# Reading an antibody interface, one change at a time

The most distinctive residue of this site is a tryptophan: a broad aromatic surface on a strand, in a neighborhood made mostly of small and polar residues. The target is a copper amine oxidase-like N-terminal domain-containing protein from Capsulimonas, and the binder is an antibody Fv with a heavy chain (H:) and a light chain (L:). All the structures and outcomes below were computed, not measured, and any of them could be mistaken.

Target: MSYTLNGQAVALTEEPHEKDGVVYVPLKEVVTALGGTVTWDNETKTAAATIGQWTATFQMAENTADVNGTAVTYSAPSYVDNGELYVPVDFFQQAYGYKLAGSGTDVSLSV

Starting design: VH: EVQLQQSGPELVKPGASVKMSCKASGYTFTSYDIHWVKQKPGQGLEWIGYIIPSSGSTKYNEKFKGKATLTSDKSSSTAYMELSSLASEDSAVYYCARRTDNYALAYWGQGTLVTVSA VL: NIMMTQSPSSLAVSAGEKVTMSCKSSQSLPKRGGRPGGVAWYQQKPGQSPKLLIYWASTRESGVPDRFTGSGSGTDFTLTISSVQAEDLAVYYCHQSNTGHTFGGGTKLEIK

Modelled complex:
């Protein structure tokens, strides 16, 4: 399994995986590798993920996020596995506009 | 066919509140946010806010915080807007609209006319 | 807040003429996913709800005649009607959704 971010291989400790036909990636590791930050509010089950000028805010188990006042929709609900928050890989396309490539769990995100 | 059917016109007194409705059909109500837009007579369009029906989450134009309250009811596929402390500047047509997957407002209700009259 | 400034506020042309109207944003509207930002154009005929014409600055909505063309990027956006028809009598609004939601003040098109 591999991540490619802007054409360079990135080793992440959490692997992408498929669940119900959807490829999931670890939110915090991927956002961090893209130069962003993630915060989590456990009381409201709400994540905020910032990359550049874009902040995506969403609740767990939903497939819609607010990005700087615009609602965006991604392919499946987020969920927590082994203490890590996972999102569908198309979350990065919908929220931040990355191009998606790759097959199965070989994931590529580029500008 | 996606349709947004809004409630009828309202004639109200200053200081009162009004709650209007936007009933959606032809799609899965919880899949798309619903937006509200104000248009004073002979004037332009002004964005009020949106609601995400699946969670009830809202976002407001700062100008309308405290004026407008957005809610929805999943069981009836209906979005609501309540306007409080009505004044003459609140007299307008109010539209609901649904975005597409391309993030533009392609589906509009017919509008609800609110007239605030002493 | 991002302001959207439309010009002219109104114009009148003869049927068959070309019309160009401008929308300028107070901040650059960066691409999202390699697309122009969330700039859209709406037509509102007298007594009607707004109708979406253009999204992503330059993509026509389904069913919109090809005489309507959107263009521009960054801060400068343009709607062009290549051969104005009588039914094009309307007010035209630009709109951005990259950061919040802002409509322009509108351009009223009249047919002489």
């Amino acid at each position: 399994m591999s991540y490619t971010l802007n054409g360079q291989a990135v080793a992440l400790t959490e692997e992408p995986h498929e669940k119900d036909g959807v490829v999931y990636v670890p939110l915090k590791e991927v956002v961090t590798a893209l130069g962003g930050t993630v915060t989590w509010d456990n009381e409201t089950k709400t994540a905020a993920a910032t990359i550049g000028q874009w902040t995506a805010t969403f609740q767990m188990a939903e497939n819609t996020a607010d990005v700087n006042g615009t609602a965006v929709t991604y392919s499946a609900p987020s969920y927590v596995d082994n203490g890590e928050l996972y999102v569908p890989v198309d979350f990065f396309q919908q929220a931040y506009g990355y191009k998606l490539a790759g097959s199965g769990t070989d994931v590529s995100l580029s500008v | 066919e996606v349709q947004l059917q809004q409630s009828g016109p309202e004639l109200v007194k200053p200081g009162a509140s009004v709650k209007m409705s936007c009933k959606a059909s032809g799609y899965t109500f919880t899949s798309y946010d619903i937006h509200w837009v104000k248009q004073k007579p002979g004037q332009g369009l002004e964005w009020i806010g949106y609601i995400i029906p699946s969670s009830g989450s809202t976002k407001y134009n700062e100008k309308f915080k405290g004026k407008a309250t957005l809610t929805s009811d999943k069981s009836s596929s209906t979005a609501y807007m309540e306007l409080s402390s009505l004044a003459s500047e609140d007299s307008a047509v109010y539209y609901c609209a649904r975005r597409t997957d391309n993030y533009a407002l392609a589906y509009w209700g017919q509008g609800t006319l609110v007239t605030v009259s002493a | 807040n991002i302001m959207m400034t439309q010009s002219p506020s109104s114009l009148a042309v003869s049927a068959g003429e070309k019309v160009t109207m401008s929308c300028k944003s107070s901040q650059s509207l960066p691409k999202r996913g390699g697309r122009p930002g969330g700039v859209a154009w709406y037509q509102q005929k007298p007594g009607q709800s707004p109708k979406l014409l253009i999204y992503w600055a330059s993509t026509r909505e389904s069913g919109v005649p090809d005489r309507f063309t959107g263009s521009g990027s960054g801060t400068d956006f343009t709607l062009t009607i290549s051969s104005v028809q009588a039914e094009d009598l309307a007010v035209y609004y630009c709109h951005q959704s990259n950061t919040g939601h802002t409509f322009g003040g509108g351009t009223k098109l009249e047919i002489k």

Numbering runs sequentially along each chain. The tryptophan is Trp54. Around it lie the strand residues Thr64 to Val67, Thr70 and Ala71, a loop at Asn68 and Gly69, and a helix from Gln93 to Tyr96. In the starting model, L:Pro30 and L:Asn98 rested against Trp54, while H:Lys59 formed a salt bridge with Asp66. Each trial below was compared with the incumbent, the best design up to that point.

## 1. H:Y50G

H:Tyr50, in CDR-H2, hydrogen-bonded to Asp66 and lay against Thr70 and Ala71. The change to glycine removed its whole side chain. Predicted affinity decreased, and the incumbent stayed. The variant's modelled pose was too uncertain to read new contacts from. The likely reason is simple: glycine has no side chain with which to replace the tyrosine's contacts.

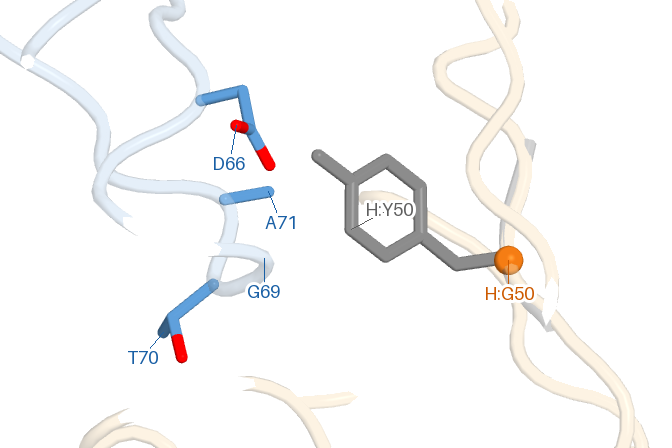
Close-up of H:Y50G near Asp66, Gly69, Thr70 and Ala71, laid onto the earlier design's pose, with the old side chain gray, the new one orange and the target blue. Here and below, any dashes link polar atoms that lie close in one sampled model; a bond that most other predictions lack is treated as absent in the text.

## 2. L:H101S

L:His101, in CDR-L3, used its side chain to hydrogen-bond to the backbone of Gly69. Serine is also polar, but much smaller. With this change, predicted affinity went down, so the incumbent was kept. No reliable contacts could be assigned to the serine. It may simply have been too short to do the histidine's job.

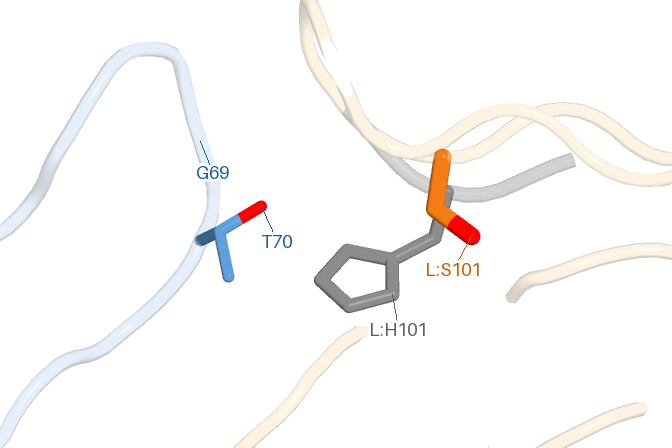
Close-up of L:H101S, with target residues Gly69 and Thr70.

## 3. H:R99Y + L:G33T + L:N98L

Three loops changed together. H:Arg99, in CDR-H3, hydrogen-bonded to Thr73 and, through its side chain, to the backbone of Ala71. L:Gly33, in CDR-L1, only grazed Tyr96, Gly97 and Tyr98. L:Asn98, in CDR-L3, rested against Trp54. The combination was predicted to bind less strongly than the incumbent, which remained in place. The model gave no trustworthy new contacts. Losing arginine's charge may have hurt, but the trial cannot separate the three changes.

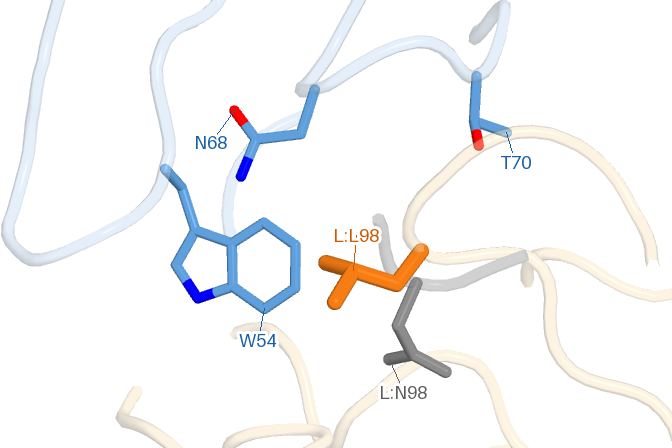
Close-up of L:N98L, with target residues Trp54, Asn68 and Thr70.

## 4. H:Y103R + L:N98Y

H:Tyr103, in CDR-H3, lay against Val72 and hydrogen-bonded to Gln94. L:Asn98 again started from its place beside Trp54. One change introduced a positive charge, the other an aromatic ring. Together they gave a decrease in predicted affinity, and neither was carried forward. The pose was not dependable enough to show where the new side chains went, so the contacts do not explain the result.

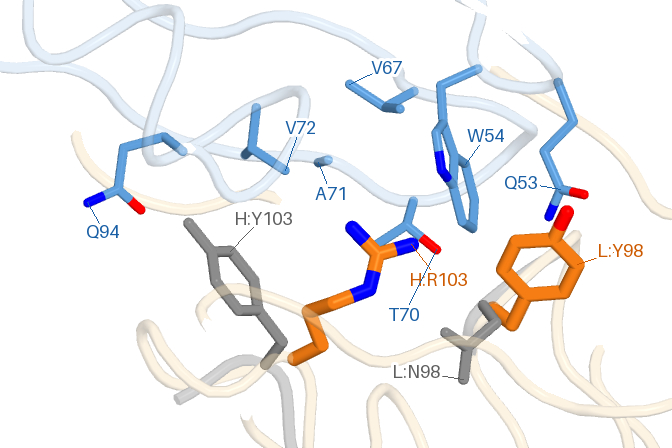
Close-up of H:Y103R and L:N98Y, laid onto the earlier design's pose, with target residues including Trp54, Val67, Thr70, Val72 and Gln94.

## 5. H:S55N + L:N98T

H:Ser55, in CDR-H2, sat against Glu62, and L:Asn98 against Trp54. Asparagine made the first position larger, while threonine took away the amide at the second. Predicted affinity fell, leaving the incumbent unchanged. Neither new residue had contacts that could be read with confidence, and the fault cannot be assigned to one change or the other.

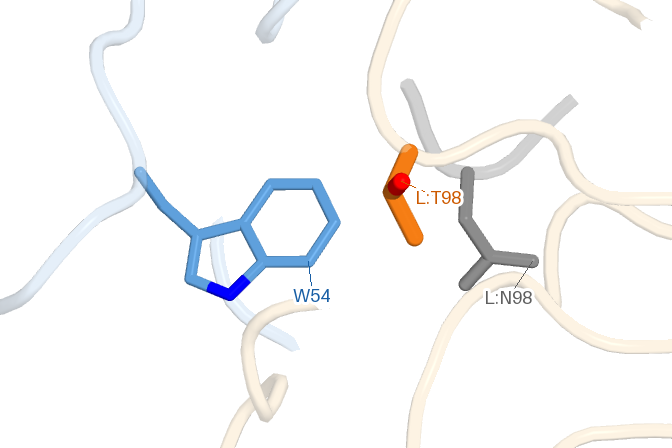
Close-up of L:N98T, with target residue Trp54.

## 6. L:G33A

This trial took L:Gly33 alone, the CDR-L1 residue that made only slight contact with Tyr96, Gly97 and Tyr98. Alanine adds a single methyl group. Predicted affinity was essentially unchanged, and the incumbent was retained. No firm contact could be assigned to the alanine. So small a nonpolar addition, at a position that touched little, probably had little to offer.

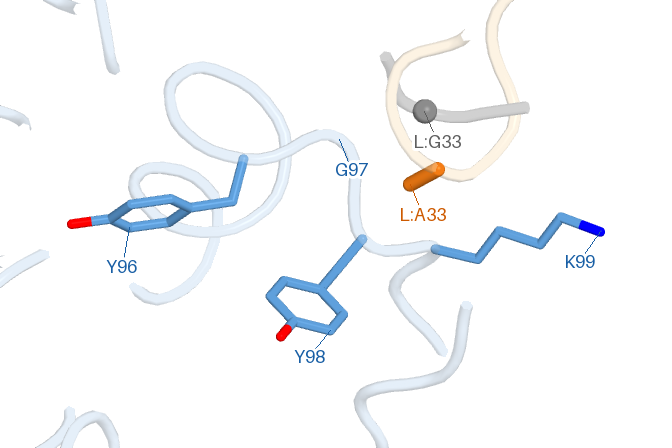
Close-up of L:G33A, laid onto the earlier design's pose, with target residues Tyr96, Gly97, Tyr98 and Lys99.

## 7. L:G34N

The next residue along CDR-L1, L:Gly34, barely met Gly97. Asparagine gave it a polar side chain. Predicted affinity increased, and this design became the new incumbent. L:Asn34 now shared a backbone-to-backbone hydrogen bond with Gly97, used its side chain to hydrogen-bond to the backbones of Gly97 and Ser110, and lay against Val111. Nearby, the side chain of L:Arg35 gained a hydrogen bond to the backbone of Gln94. As this was a single change, the gain belongs to it, probably because the amide can form hydrogen bonds that glycine's missing side chain cannot.

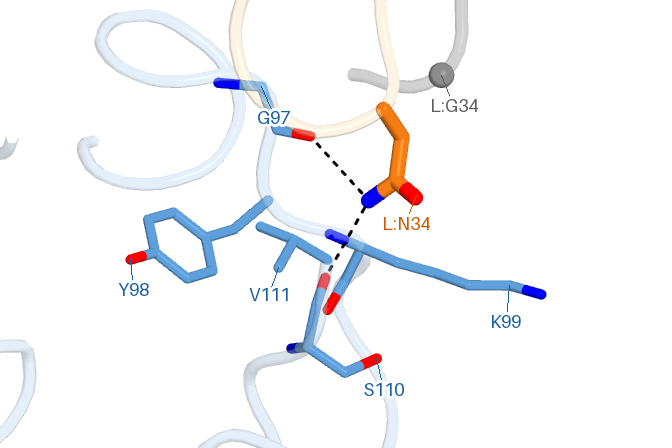
Close-up of L:G34N, with target residues Gly97, Tyr98, Lys99, Ser110 and Val111.

## 8. H:Y103S + L:G100N

In the incumbent, H:Tyr103 lay against Thr70 and Val72 and hydrogen-bonded to Gln94. L:Gly100, in CDR-L3, shared a backbone-to-backbone hydrogen bond with Asn68. The pair of changes raised predicted affinity and was carried forward.

H:Ser103 did little more than brush Thr70 and Ala71. L:Asn100 kept the bond to Asn68 and added one from its own backbone to Thr70. Elsewhere, H:Ser31 gained a backbone hydrogen bond to Thr73, and H:Arg99 settled against Ala71. H:Lys59 moved against Gly69 but lost its salt bridge with Asp66, and L:Arg35 lost its bond to Gln94. With contacts both won and lost, the source of the gain is unclear.

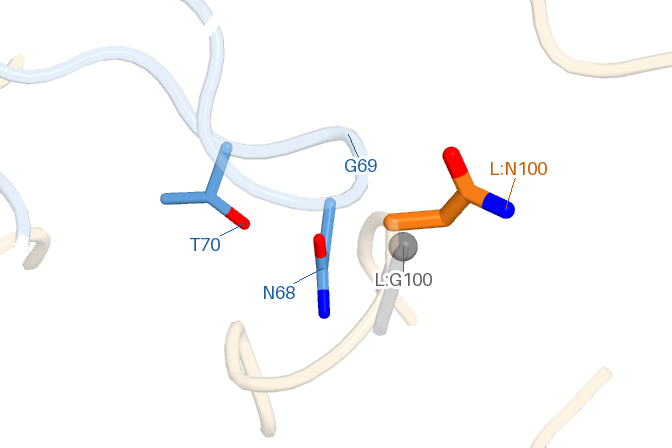
Close-up of L:G100N, with target residues Asn68, Gly69 and Thr70.

## 9. H:R99S + L:N34S + L:T99Y + L:N100G

H:Arg99 bonded to Thr73 and to the backbone of Ala71, and lay against Ala71 and Val72. L:Asn34 held its contacts with Gly97, Ser110 and Val111. L:Thr99 merely skimmed Asn68, while L:Asn100 bonded to Asn68 and Thr70. Predicted affinity dropped sharply, and all four changes were set aside. No new contacts could be trusted. Shrinking both H:Arg99 and L:Asn34 to serine may have cost much of this network, though the four effects remain tangled.

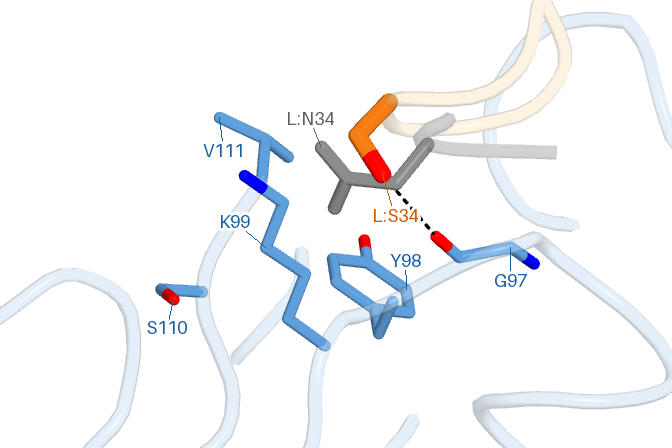
Close-up of L:N34S, with target residues Gly97, Tyr98, Lys99, Ser110 and Val111.

## 10. L:T99L

L:Thr99, in CDR-L3, had only a faint contact with Asn68. Leucine is larger and nonpolar. The change left predicted affinity about where it was, so the incumbent stood. L:Leu99 did lie more fully against Asn68, but a greasy side chain probably gains little from a polar partner.

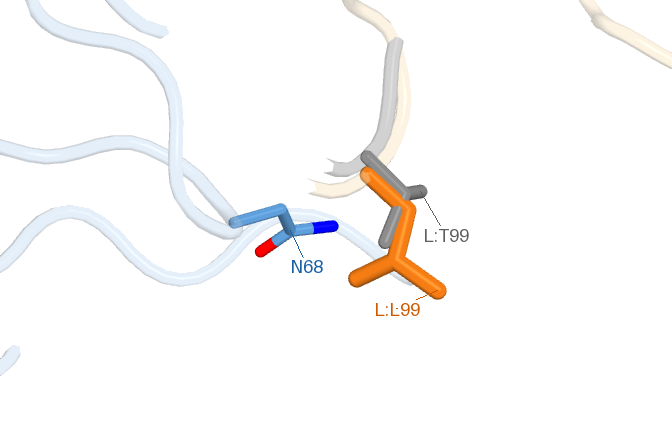
Close-up of L:T99L, with target residue Asn68.

## 11. H:S103G + L:R32A + L:R35L

H:Ser103 scarcely met Thr70 and Ala71, and L:Arg35 scarcely met Gln94 and Gly97. L:Arg32, in CDR-L1, was far busier: it lay against Trp54, Val67 and Tyr96, and its side chain hydrogen-bonded to the backbones of Gln94 and Ala95. There was a large decrease in predicted affinity, and the incumbent was kept. The new pose could not be read reliably. Alanine is too small to replace arginine's many contacts, which makes L:R32A a plausible culprit, not a proven one.

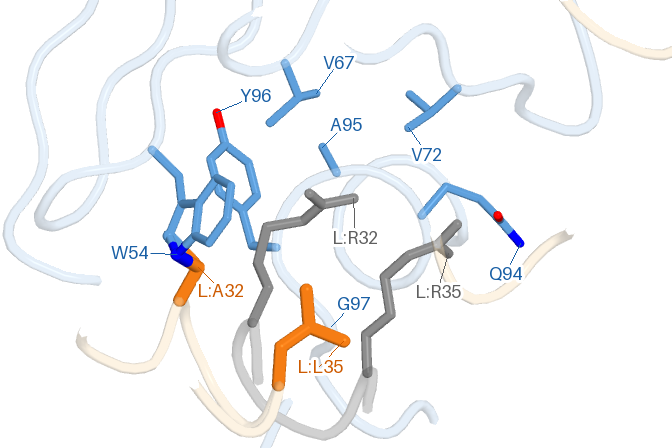
Close-up of L:R32A and L:R35L, with target residues including Trp54, Val67, Gln94, Ala95 and Tyr96.

## 12. H:Y32R + L:G33P + L:R35N

H:Tyr32, in CDR-H1, lay against Thr73. L:Gly33 shared a backbone-to-backbone hydrogen bond with Tyr96, and L:Arg35 had only marginal contact with Gln94 and Gly97. Predicted affinity rose, and all three changes entered the new incumbent.

L:Pro33 now lay against Trp54, Ala95 and Tyr96, while H:Arg32 and L:Asn35 held no lasting contact. The whole pose shifted: H:Tyr50 gained contact with Asp66 and Gly69, and H:Ile52 with Ala71, while H:Ser31, H:Lys59 and H:Arg99 each lost one. Proline's nonpolar ring suits an aromatic neighbor and may have helped, but the shift and the other changes blur the credit.

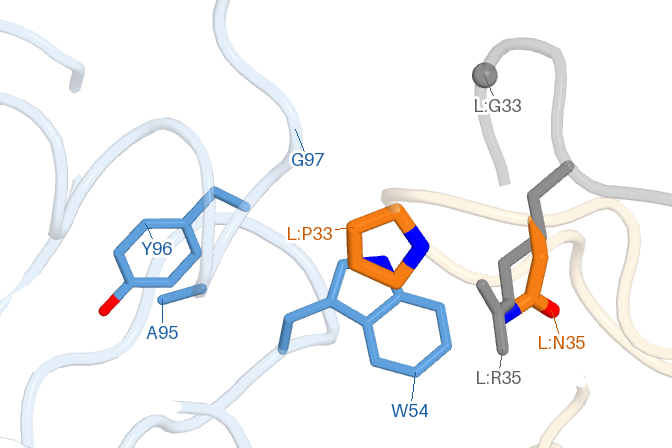
Close-up of L:G33P and L:R35N, with the old binder laid onto the new pose and target residues Trp54, Ala95, Tyr96 and Gly97.

## 13. L:R32H + L:N35Y + L:N98F

In the shifted pose, L:Arg32 lay against Trp54 and Thr70, hydrogen-bonded to Thr70, and reached the backbone of Val67 with its side chain. L:Asn35 had no stable contact, and L:Asn98 only touched the edges of Trp54 and Asn68. Predicted affinity fell by a wide margin, and the incumbent held.

L:Phe98 did settle against Trp54 and gained a backbone hydrogen bond to Asn68, and L:Tyr35 grazed Gln94 and Tyr96. But L:His32 kept no steady contact, L:Pro33 came away from Ala95 and Tyr96, and L:Asn34 lost a bond to the backbone of Gln94. The smaller histidine probably could not cover for arginine, though three changes came together.

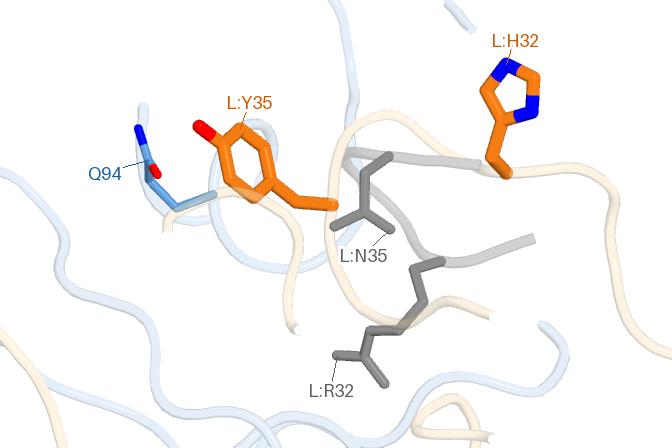
Close-up of L:R32H and L:N35Y, with the old binder laid onto the new pose and target residue Gln94.

## 14. H:R32Y + H:S55N + H:S103Y + L:N35Y

H:Arg32, H:Ser103 and L:Asn35 had no lasting contacts in the incumbent. H:Ser55 lay against Thr64 and hydrogen-bonded to it. Two of the changes, H:R32Y and H:S103Y, restored residues of the starting design. The set brought an increase in predicted affinity and replaced the incumbent.

H:Asn55 bonded to both Glu62 and Thr64, H:Tyr103 lay against Thr70, and L:Tyr35 hydrogen-bonded to Thr70. H:Tyr32 still touched nothing steadily, and L:Arg32 gave up its bond to Thr70. The larger polar side chains probably reached more of the target, but no single change can claim the gain.

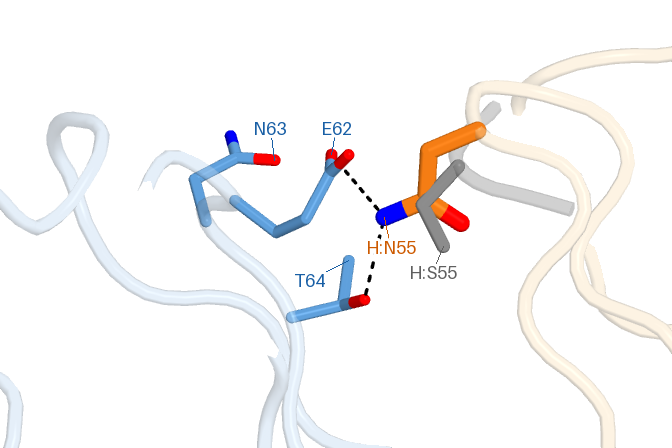
Close-up of H:S55N, with target residues Glu62, Asn63 and Thr64.

## What this target wants from a binder

The design from trial 14 was the overall best, with predicted affinity far above that of the start. It differs from the start by H:S55N, L:G33P, L:G34N, L:R35Y and L:G100N.

Final design: VH: EVQLQQSGPELVKPGASVKMSCKASGYTFTSYDIHWVKQKPGQGLEWIGYIIPSNGSTKYNEKFKGKATLTSDKSSSTAYMELSSLASEDSAVYYCARRTDNYALAYWGQGTLVTVSA VL: NIMMTQSPSSLAVSAGEKVTMSCKSSQSLPKRPNYPGGVAWYQQKPGQSPKLLIYWASTRESGVPDRFTGSGSGTDFTLTISSVQAEDLAVYYCHQSNTNHTFGGGTKLEIK

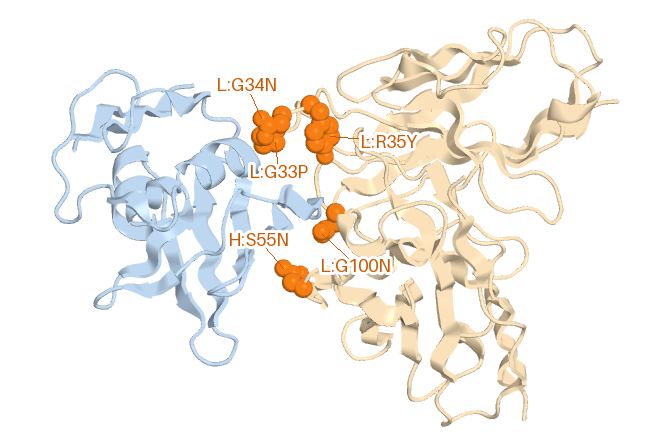
The whole final complex, with the target pale blue, the binder pale orange, and the side chains that differ from the start shown as orange spheres.

The clearest lessons come from single changes. The predictions favor a tyrosine at H:50, touching Asp66, Thr70 and Ala71; a histidine at L:101, reaching the backbone of Gly69; and an asparagine at L:34, whose amide found backbone partners first around Gly97 and later at Gln93 and Gln94. Cutting the first two down to glycine or serine is best avoided.

Other lessons are likely but less certain, because the changes came in groups. Arginine at L:32, beside Trp54, looks worth keeping: both sets that replaced it fell sharply. Asparagine at L:98 also seems best left alone, since leucine, tyrosine, threonine and phenylalanine all appeared in losing sets. Arginine at H:99 belongs with these, although it makes no notable contact in the final model. Proline at L:33, and asparagine at L:100 and H:55, arrived in winning sets, but H:S55N had also been part of a losing one.

Some positions look forgiving. H:103 was tyrosine or serine in successful designs, L:99 accepted leucine without gain, and L:35 gave mixed results. H:Lys59, which pairs with Asp66 in the final model, was never varied; its opposite charge is a sensible reason to keep it. Overall, the predictions favor polar side chains that can reach the target's backbone and its acids, with a compact nonpolar residue near Trp54, and they warn against trimming the side chains that already do this work.